Side-chain recognition between a helical minibinder and a Companilactobacillus surface layer protein

The target is a surface layer protein A domain-containing protein from Companilactobacillus, and the sequence used here may represent a single domain. The binder is a helical miniprotein of 83 residues.

Target sequence: MKKFVRLVLVSALALISFESFSQTVHAAGASDNDYVHTFKTTKLYAMKPETSNDWTPEFTEVTDRALSANTDWYTDGFRHAPEQLRGYHRVATNEWVKAEDIIYVENPDIKYPTEVDGPLYSFDFNSYKGKELNKTLPSGNWVIGSTVSLPDHTGFMQVGDNEWLKTFGEG

Starting binder: MSEEEILNKEVSEEIQERALELLEELSKHPDPSQEEGISELLFVAQGAKGKSKREVIDALKEIGNGDFLLLRYVKKLIEVVRE

Modelled complex:
Amino acid sequence: MKKFVRLVLVSALALISFESFSQTVHAAGASDNDYVHTFKTTKLYAMKPETSNDWTPEFTEVTDRALSANTDWYTDGFRHAPEQLRGYHRVATNEWVKAEDIIYVENPDIKYPTEVDGPLYSFDFNSYKGKELNKTLPSGNWVIGSTVSLPDHTGFMQVGDNEWLKTFGEG
Amino acid sequence: MSEEEILNKEVSEEIQERALELLEELSKHPDPSQEEGISELLFVAQGAKGKSKREVIDALKEIGNGDFLLLRYVKKLIEVVRE
Repeated sequence: MKKFVRLVLVSALALISFESFSQTVHAAGASDNDYVHTFKTTKLYAMKPETSNDWTPEFTEVTDRALSANTDWYTDGFRHAPEQLRGYHRVATNEWVKAEDIIYVENPDIKYPTEVDGPLYSFDFNSYKGKELNKTLPSGNWVIGSTVSLPDHTGFMQVGDNEWLKTFGEG
Repeated sequence: MSEEEILNKEVSEEIQERALELLEELSKHPDPSQEEGISELLFVAQGAKGKSKREVIDALKEIGNGDFLLLRYVKKLIEVVRE
């Protein structure tokens, strides 16, 4: 089940008079909150309300606004769509971004130790790039922290203080 | 056949059926924390026929990157889809 991070943020914004903000999000980094990071001006989409209860709802492009490049947006919802099987992340009331257009950072509510091993990477949250550490995580039960998913499907899973395992991707 | 040629091919009914069979086998004894992620994998597998292999694999990778406990399922499913 997805976290309710966006609901908390919406509540906080409502208390401070949301209309005074034009575009702003707090960068969470490796934080407790799920978020998306934009690296370019990013298109918004709206779910067609008549399809909201469908297995895979339909979305249309929002043409009069977009997210600014290099901004962070909390996210609290995700849906697959027939025309975009990879899916959409919700960043505000009926405002969604394509998974392929952004970097997704997940901070799971419940963390389970699991048996993992592999080459370790550092990850730079300013550039969103991993770098091999020439170290290997020994096989054992490790708690997984944050995860990162890039537009090219390169993925990272945190296993220590700036130590990550790569899931997919060439580079 | 090049990687681009493989990924541009459509997922056949046979490949879809094999993906669903694999997912059913992998989920016989699910950890409770995996139920939502397994449902997402089912969504992708059930909708796979007629999609390009790239579309399906991209969706599987997105699920795997967001849910470490499913990563082994995702990797096996990707190998089936690439066939």

The site is built mostly of strands and loops. At one end, the target's W55, H80, P82 and L85 offer rings and nonpolar surface to binder helix 3 and its neighbors. In the middle, the target's R86, S149, H153 and T167 present charged and polar groups to helix 4. At the other end, helix 5 lies against the target's T114, M157 and F168.

All structures and binding outcomes here are computed, and none is measured. Each round makes one or more swaps in the reference, meaning the best design so far, and is judged against it. Swapped residues always belong to the binder.

Round 1. The starting design receives E36V, E40L, Q46M and N65Y. E36 has no stable target contact, while E40 and Q46 graze the target's H80 and W55, respectively. N65 hydrogen-bonds to the target's S149, T167 and H153 backbone. Predicted affinity decreases sharply, and the swaps are discarded. No reliable binding pose emerges, so there are no new contacts to read. A tyrosine may be too bulky for the polar niche of N65, but the other swaps could share the blame.

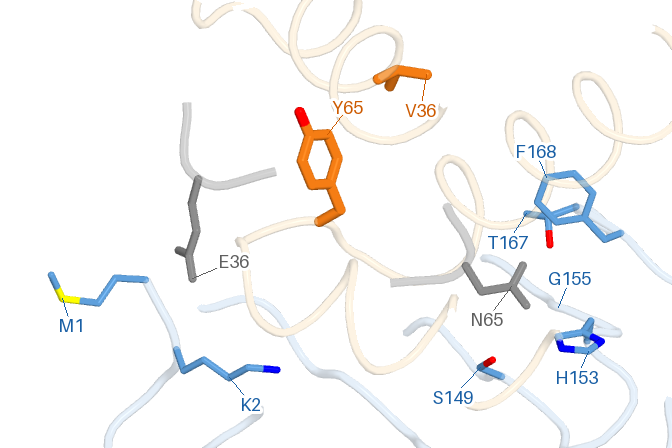
N65Y and E36V, laid onto the earlier pose near target S149, H153 and T167, with old side chains in gray, new ones in orange and target residues in blue. Only one of the repeated predictions is pictured each time, with dashes for its possible hydrogen bonds; some don't hold up in repeat predictions, and the text doesn't count them.

Round 2. N65T alone replaces that hydrogen-bonding amide with a shorter, branched alcohol. The result is a decrease in predicted affinity, and asparagine stays. T65 keeps the bond to the target's T167 and rests on G155, but loses S149 and the H153 backbone. The binder's E62 also gives up its bond to target S149 and its packing on R86. Asparagine, which both donates and accepts hydrogen bonds, probably has the reach and geometry to link partners that threonine cannot.

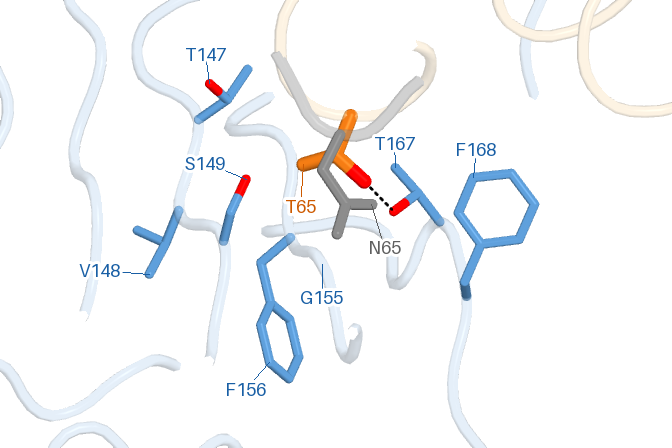
N65T beside target S149, G155 and T167.

Round 3. V44N puts a polar amide in helix 3, where valine only brushes the target's H80 and L85. Predicted affinity decreases steeply, so the reference stands. The variant has no dependable pose, and such faint original contacts do not explain the loss. Valine may support the binder's own packing, or sit where an amide would be buried without a partner.

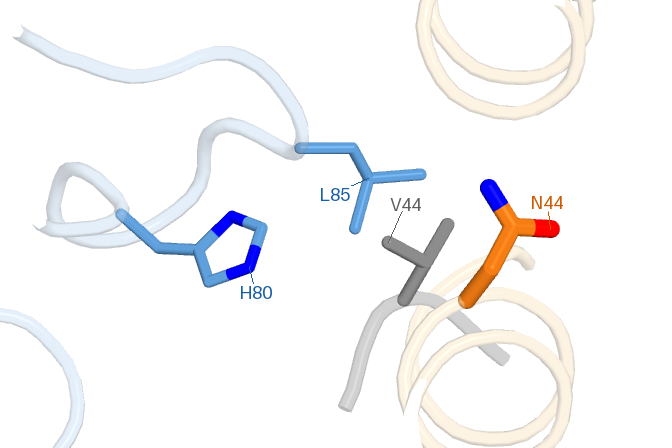
V44N with target H80 and L85.

Round 4. G47H adds a side chain to helix 3 at a position with no lasting target contact. Predicted affinity increases greatly, and this variant becomes the reference. H47 packs against the target's W55 and P82. Nearby, the binder's E40 gains a hydrogen bond to target H80, and its F43 now reaches target P82. The flat imidazole ring probably fills space that glycine leaves empty, and replacing a flexible glycine may also steady the helix.

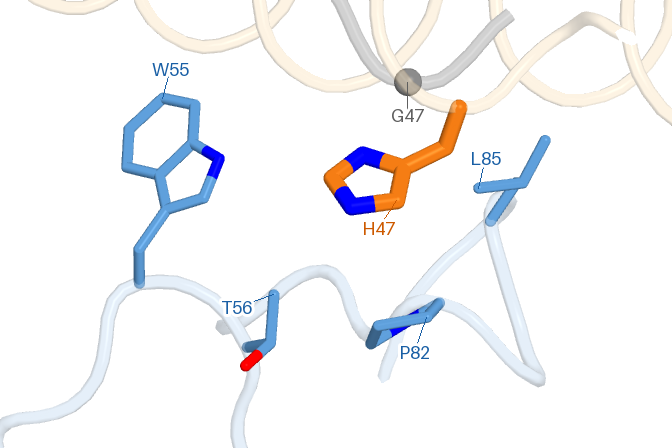
G47H among target W55, P82 and L85.

Round 5. Q46E exchanges an amide for a carboxylate of similar size. In the new reference, Q46 hydrogen-bonds to the target's W55. Predicted affinity is essentially unchanged, and the swap is not kept in this round. E46 merely skims W55, while the binder's L69 picks up a contact with target Y112. The lost bond seems to be worth little, perhaps because water serves equally well as a partner.

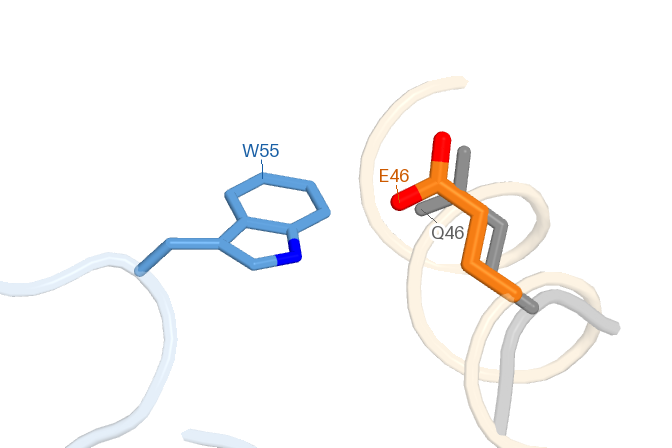
Q46E next to target W55.

Round 6. L42Y, Q46E, F68P and L69R are made together. L42 has no regular target contact, and Q46 has its bond to the target's W55. In helix 5, F68 packs on the target's T114, V116 and M157, and L69 grazes T114. Predicted affinity increases, and all four swaps pass into the reference. Neither Y42 nor E46 holds a target contact. P68 lies against the target's I144, T147 and M157, and R69 against Y112. Proline offers a compact nonpolar ring and is often tolerated at the start of a helix, while arginine can lie along an aromatic face. These new contacts are a plausible source of the gain, although no single swap can be credited.

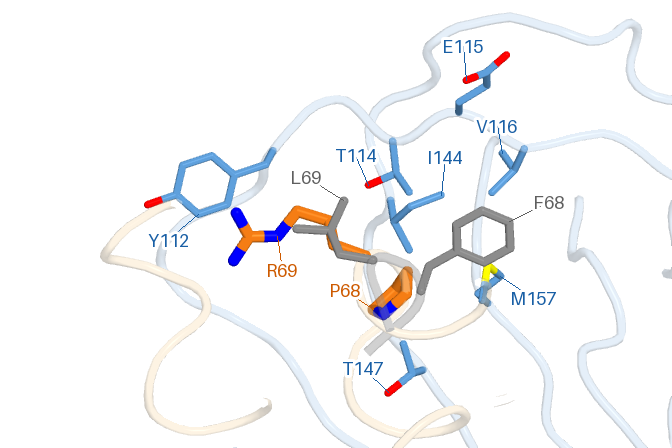
F68P and L69R near target Y112, T114, I144, T147 and M157.

Round 7. The swaps are F43L, N65L, P68Y and K75W. F43 spans the target's W55, H80, A81, P82 and L85. N65 holds its central hydrogen bonds, P68 sits on target I144, T147 and M157, and K75 leans on target F168. A large decrease in predicted affinity follows, and nothing is retained. L43 reaches only W55, and L65 packs in the polar niche without hydrogen-bonding. Y68 bonds to the target's Y112 backbone, and W75 stays on F168. The added aromatic rings apparently cannot make up for the losses at 43 and 65.

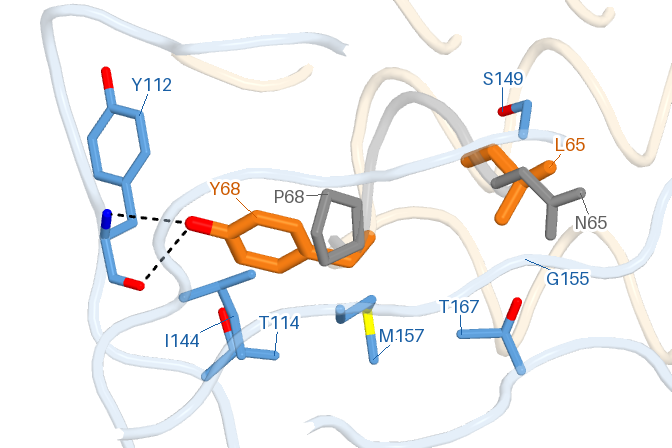
N65L and P68Y with target Y112, S149, M157 and T167.

Round 8. E40Q, E62N, R72L and V74Y come next. E40 hydrogen-bonds to the target's H80. E62 forms a salt bridge with target R86, bonds to S149 and packs on A99. R72 has no settled contact, and V74 touches target F168. Predicted affinity decreases markedly, leaving the reference in place. Q40 preserves the H80 bond, Y74 still meets F168, and L72 makes no contact. The shorter, neutral N62 bonds to the R86 backbone but cannot form the salt bridge, and both it and the binder's N65 lose S149. Disruption of this polar cluster is the likeliest cause.

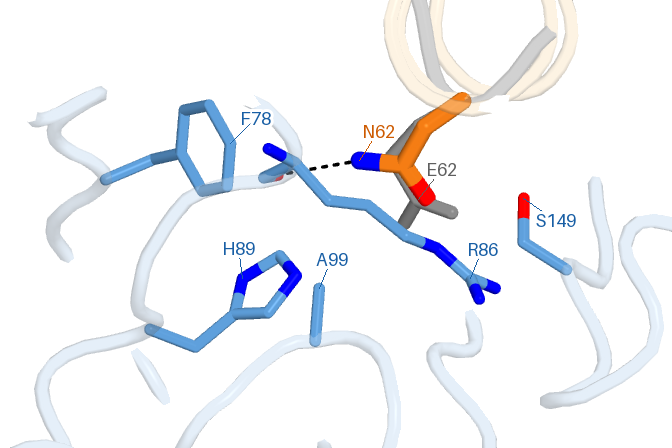
E62N near target R86, A99 and S149.

Round 9. Helix 4 receives K61I, E62P, N65H and G66T. K61 packs on the target's H153 and F168, E62 and N65 make the central polar contacts, and G66 lightly meets target E106 and T147. This set decreases predicted affinity and is dropped. I61 keeps the lysine's partners, and T66 touches target Y104. H65 retains bonds to S149 and T167, though not to the H153 backbone. P62 forfeits the salt bridge and its S149 bond, and a proline within a helix may also distort the backbone.

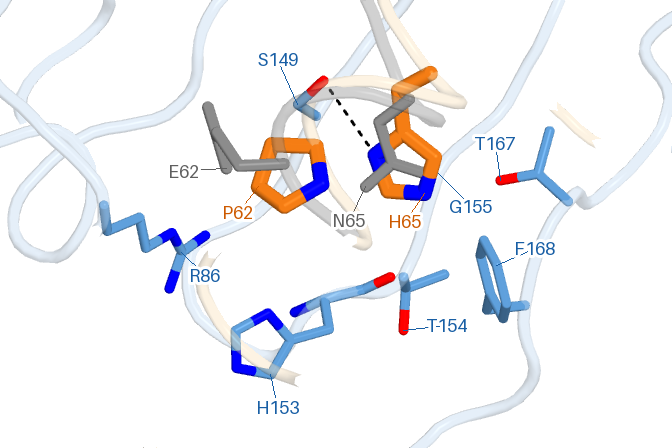
N65H and E62P with target R86, S149, H153 and T167.

Round 10. This round combines E40K, F43M, K51R and L71A. E40 bonds to the target's H80, and F43 covers the patch from W55 to L85. K51 bonds to the target's P82 backbone and packs on L85, while L71 rests on target T167 and F168. Predicted affinity decreases by a wide margin, and the variant is set aside. R51 reproduces the lysine's contacts, but K40 loses H80, M43 keeps only W55, and A71 scarcely reaches its partners. The binder's H47 also leaves target P82. Thinner packing at both ends of the site probably contributes, as may a lysine that cannot accept a hydrogen bond from H80.

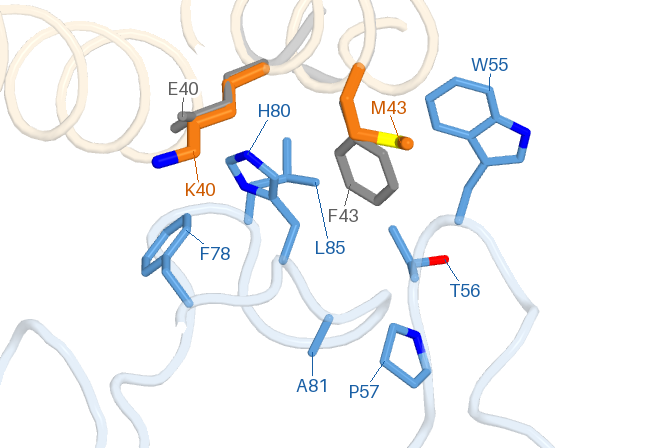
F43M and E40K near target W55, H80 and L85.

Round 11. F43L and H47I are joined by A59D and N65Q. F43 and H47 share the target's P82 and L85, A59 also touches L85, and N65 links target S149, T167 and H153. There is a large decrease in predicted affinity, and the reference holds. The binder shifts on the target, with L43 and I47 out of contact and its K51 detached from P82 and L85. D59 bonds to the target's L85 backbone, and the longer Q65 bonds to T167 and the backbones of V148 and F156. New hydrogen bonds seem a poor exchange for the ring packing of helix 3.

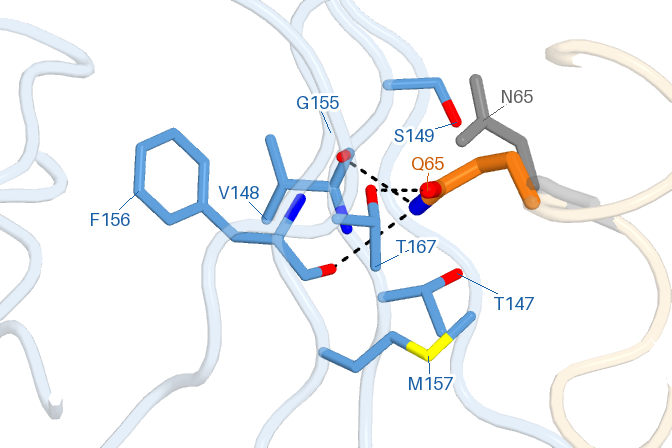
N65Q near target V148, S149, F156 and T167, with the old binder laid onto the new pose.

Round 12. The swaps are K61E, E62D, R69M and L71A. On the target, K61 touches H153 and F168, E62 engages R86, A99 and S149, R69 lies on Y112, and L71 covers T167 and F168. Predicted affinity decreases, so none is adopted. E61 gains a bond to H153, M69 stays on Y112, and A71 retains only F168. D62 keeps the salt bridge, but neither it nor the binder's N65 now bonds to S149. This suggests that length matters as well as charge at 62, although the smaller residue at 71 may also be costly.

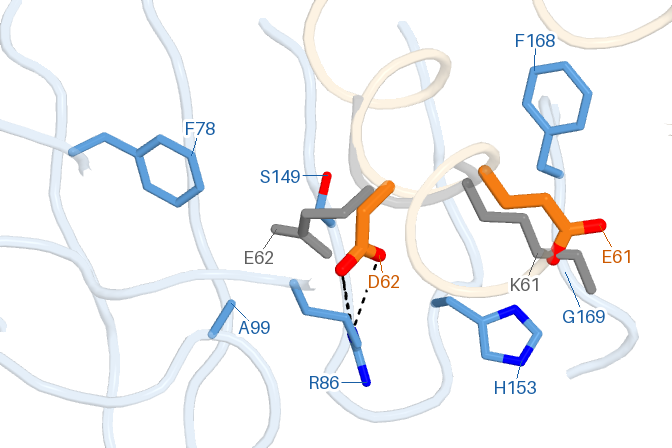
E62D and K61E with target R86, S149, H153 and F168.

Round 13. L26I changes the branching of a helix 2 residue that has no persistent target contact. Predicted affinity stays about level, and leucine remains. I26 makes no contact either, consistent with a conservative change away from the interface.

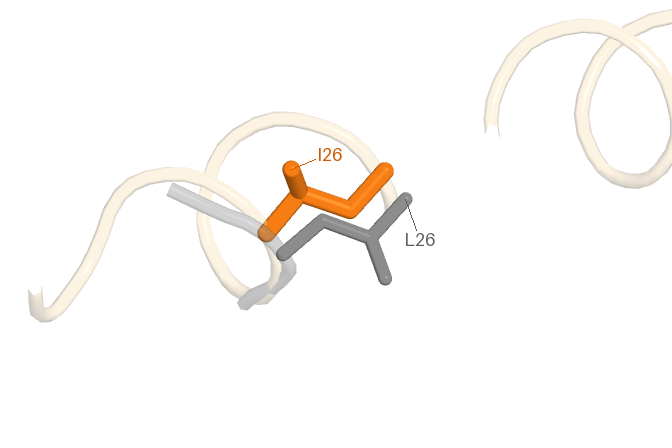
L26I, with no target residue close enough to be drawn.

Round 14. G66M places a long, flexible side chain where glycine just meets the target's E106 and T147. Predicted affinity shows little change, and the swap is not taken up. M66 packs on the target's F78 and Y104, and the binder's L71 gains target M157, but its E62 and N65 both lose their bonds to S149. The added packing may offset the lost polar contacts. The S149 bonds are thus not indispensable in the model, and their loss alone need not explain the earlier decreases.

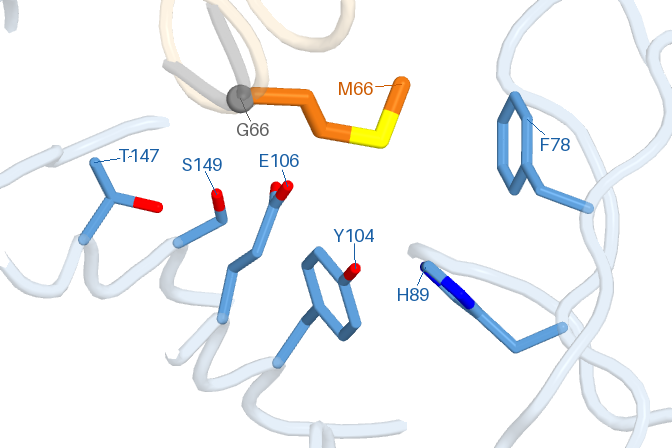
G66M near target F78, Y104 and S149.

Round 15. E40L, F43Y, V56I and A59W are introduced together. E40 bonds to the target's H80 and F43 fills the neighboring patch, while V56 grazes target L85 and A59 packs on it. Predicted affinity decreases strongly, and the swaps are rejected. L40 packs on W55 and H80 without a hydrogen bond. Y43 touches only target W55 and T56, I56 has no contact, and W59 packs on L85 and bonds to its backbone. The binder's H47 and K51 both lose target P82. The extra hydroxyl at 43 or the bulk at 59 may pry this end of the interface apart.

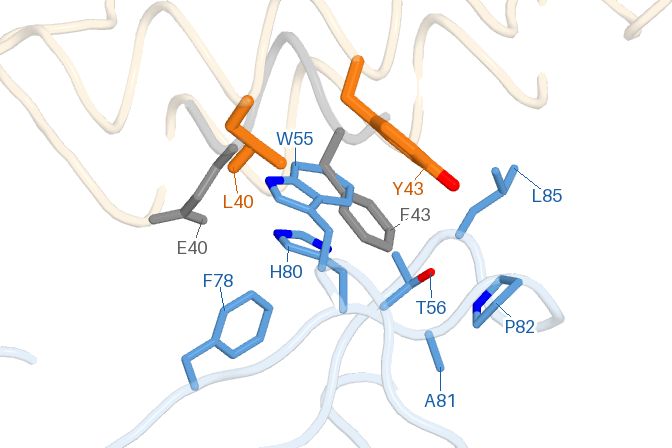
F43Y and E40L with target W55, T56, H80 and P82.

Round 16. L7E, H47F, N65F and R72D are applied. L7 and R72 lack stable target contacts. H47 packs on the target's P82 and L85, and N65 bonds to target S149, T167 and the H153 backbone. The decrease in predicted affinity is large, and the reference is kept. No trustworthy pose is found, so the cause cannot be located. Phenylalanine at 65 cannot make the amide's hydrogen bonds and may crowd the niche, as suspected for tyrosine in round 1.

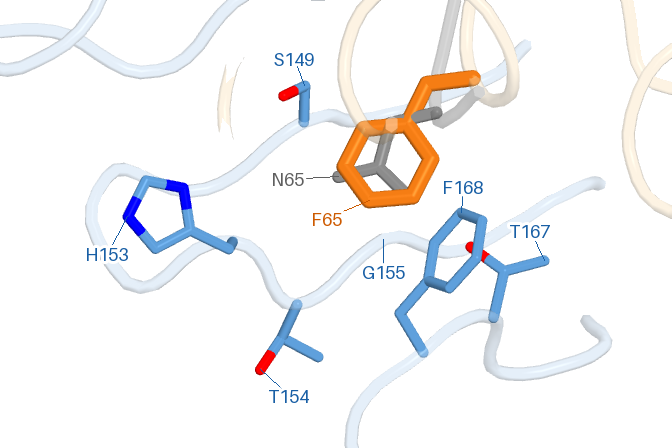
N65F beside target S149, H153 and T167.

The best design overall is the reference from round 6, which carries G47H from round 4 together with L42Y, Q46E, F68P and L69R. Its predicted affinity is far above that of the starting design, and its interface is modelled with confidence.

Final binder: MSEEEILNKEVSEEIQERALELLEELSKHPDPSQEEGISELYFVAEHAKGKSKREVIDALKEIGNGDPRLLRYVKKLIEVVRE

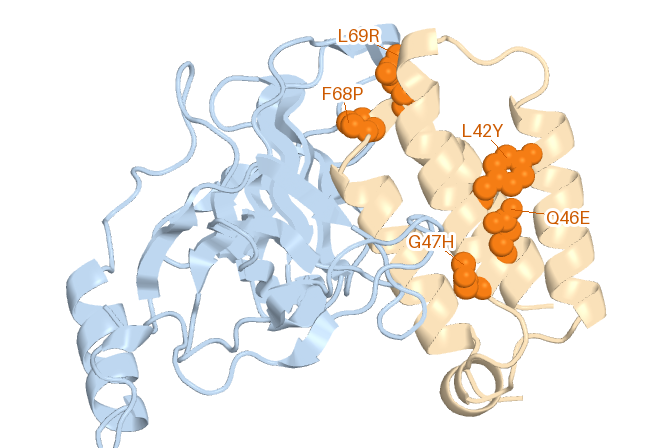
The whole final complex, with the target in pale blue, the binder in pale orange and the side chains that differ from the start as orange spheres.

Against the target's W55, H80, P82 and L85, the predictions favor close packing by rings. Histidine at binder position 47 gives the clearest gain from a single swap. Phenylalanine at 43 covers more of this patch than leucine, methionine or tyrosine, although each of those is tested alongside other swaps. Binder E40 supplies a hydrogen bond to target H80, and binder K51 one to the P82 backbone. Valine is preferred to asparagine at 44 despite its slight contact.

In the middle, the predictions favor polar side chains of matched length: glutamate at binder 62 for the target's R86 and S149, and asparagine at 65 for S149, T167 and the H153 backbone. Every variant that replaces either has lower predicted affinity, though only N65T isolates the effect. Binder D58 and K61 also engage target H153.

Along helix 5, the predictions favor nonpolar cover for the target's F168 from binder L71, V74, I78 and the stem of K75. They also favor the combination that places binder P68 on target I144, T147 and M157 and binder R69 on target Y112. The changes to avoid, by these predictions, are those that loosen the ring packing of helix 3, shorten or neutralize E62, put a bulky or nonpolar group at 65, or trim L71 to alanine.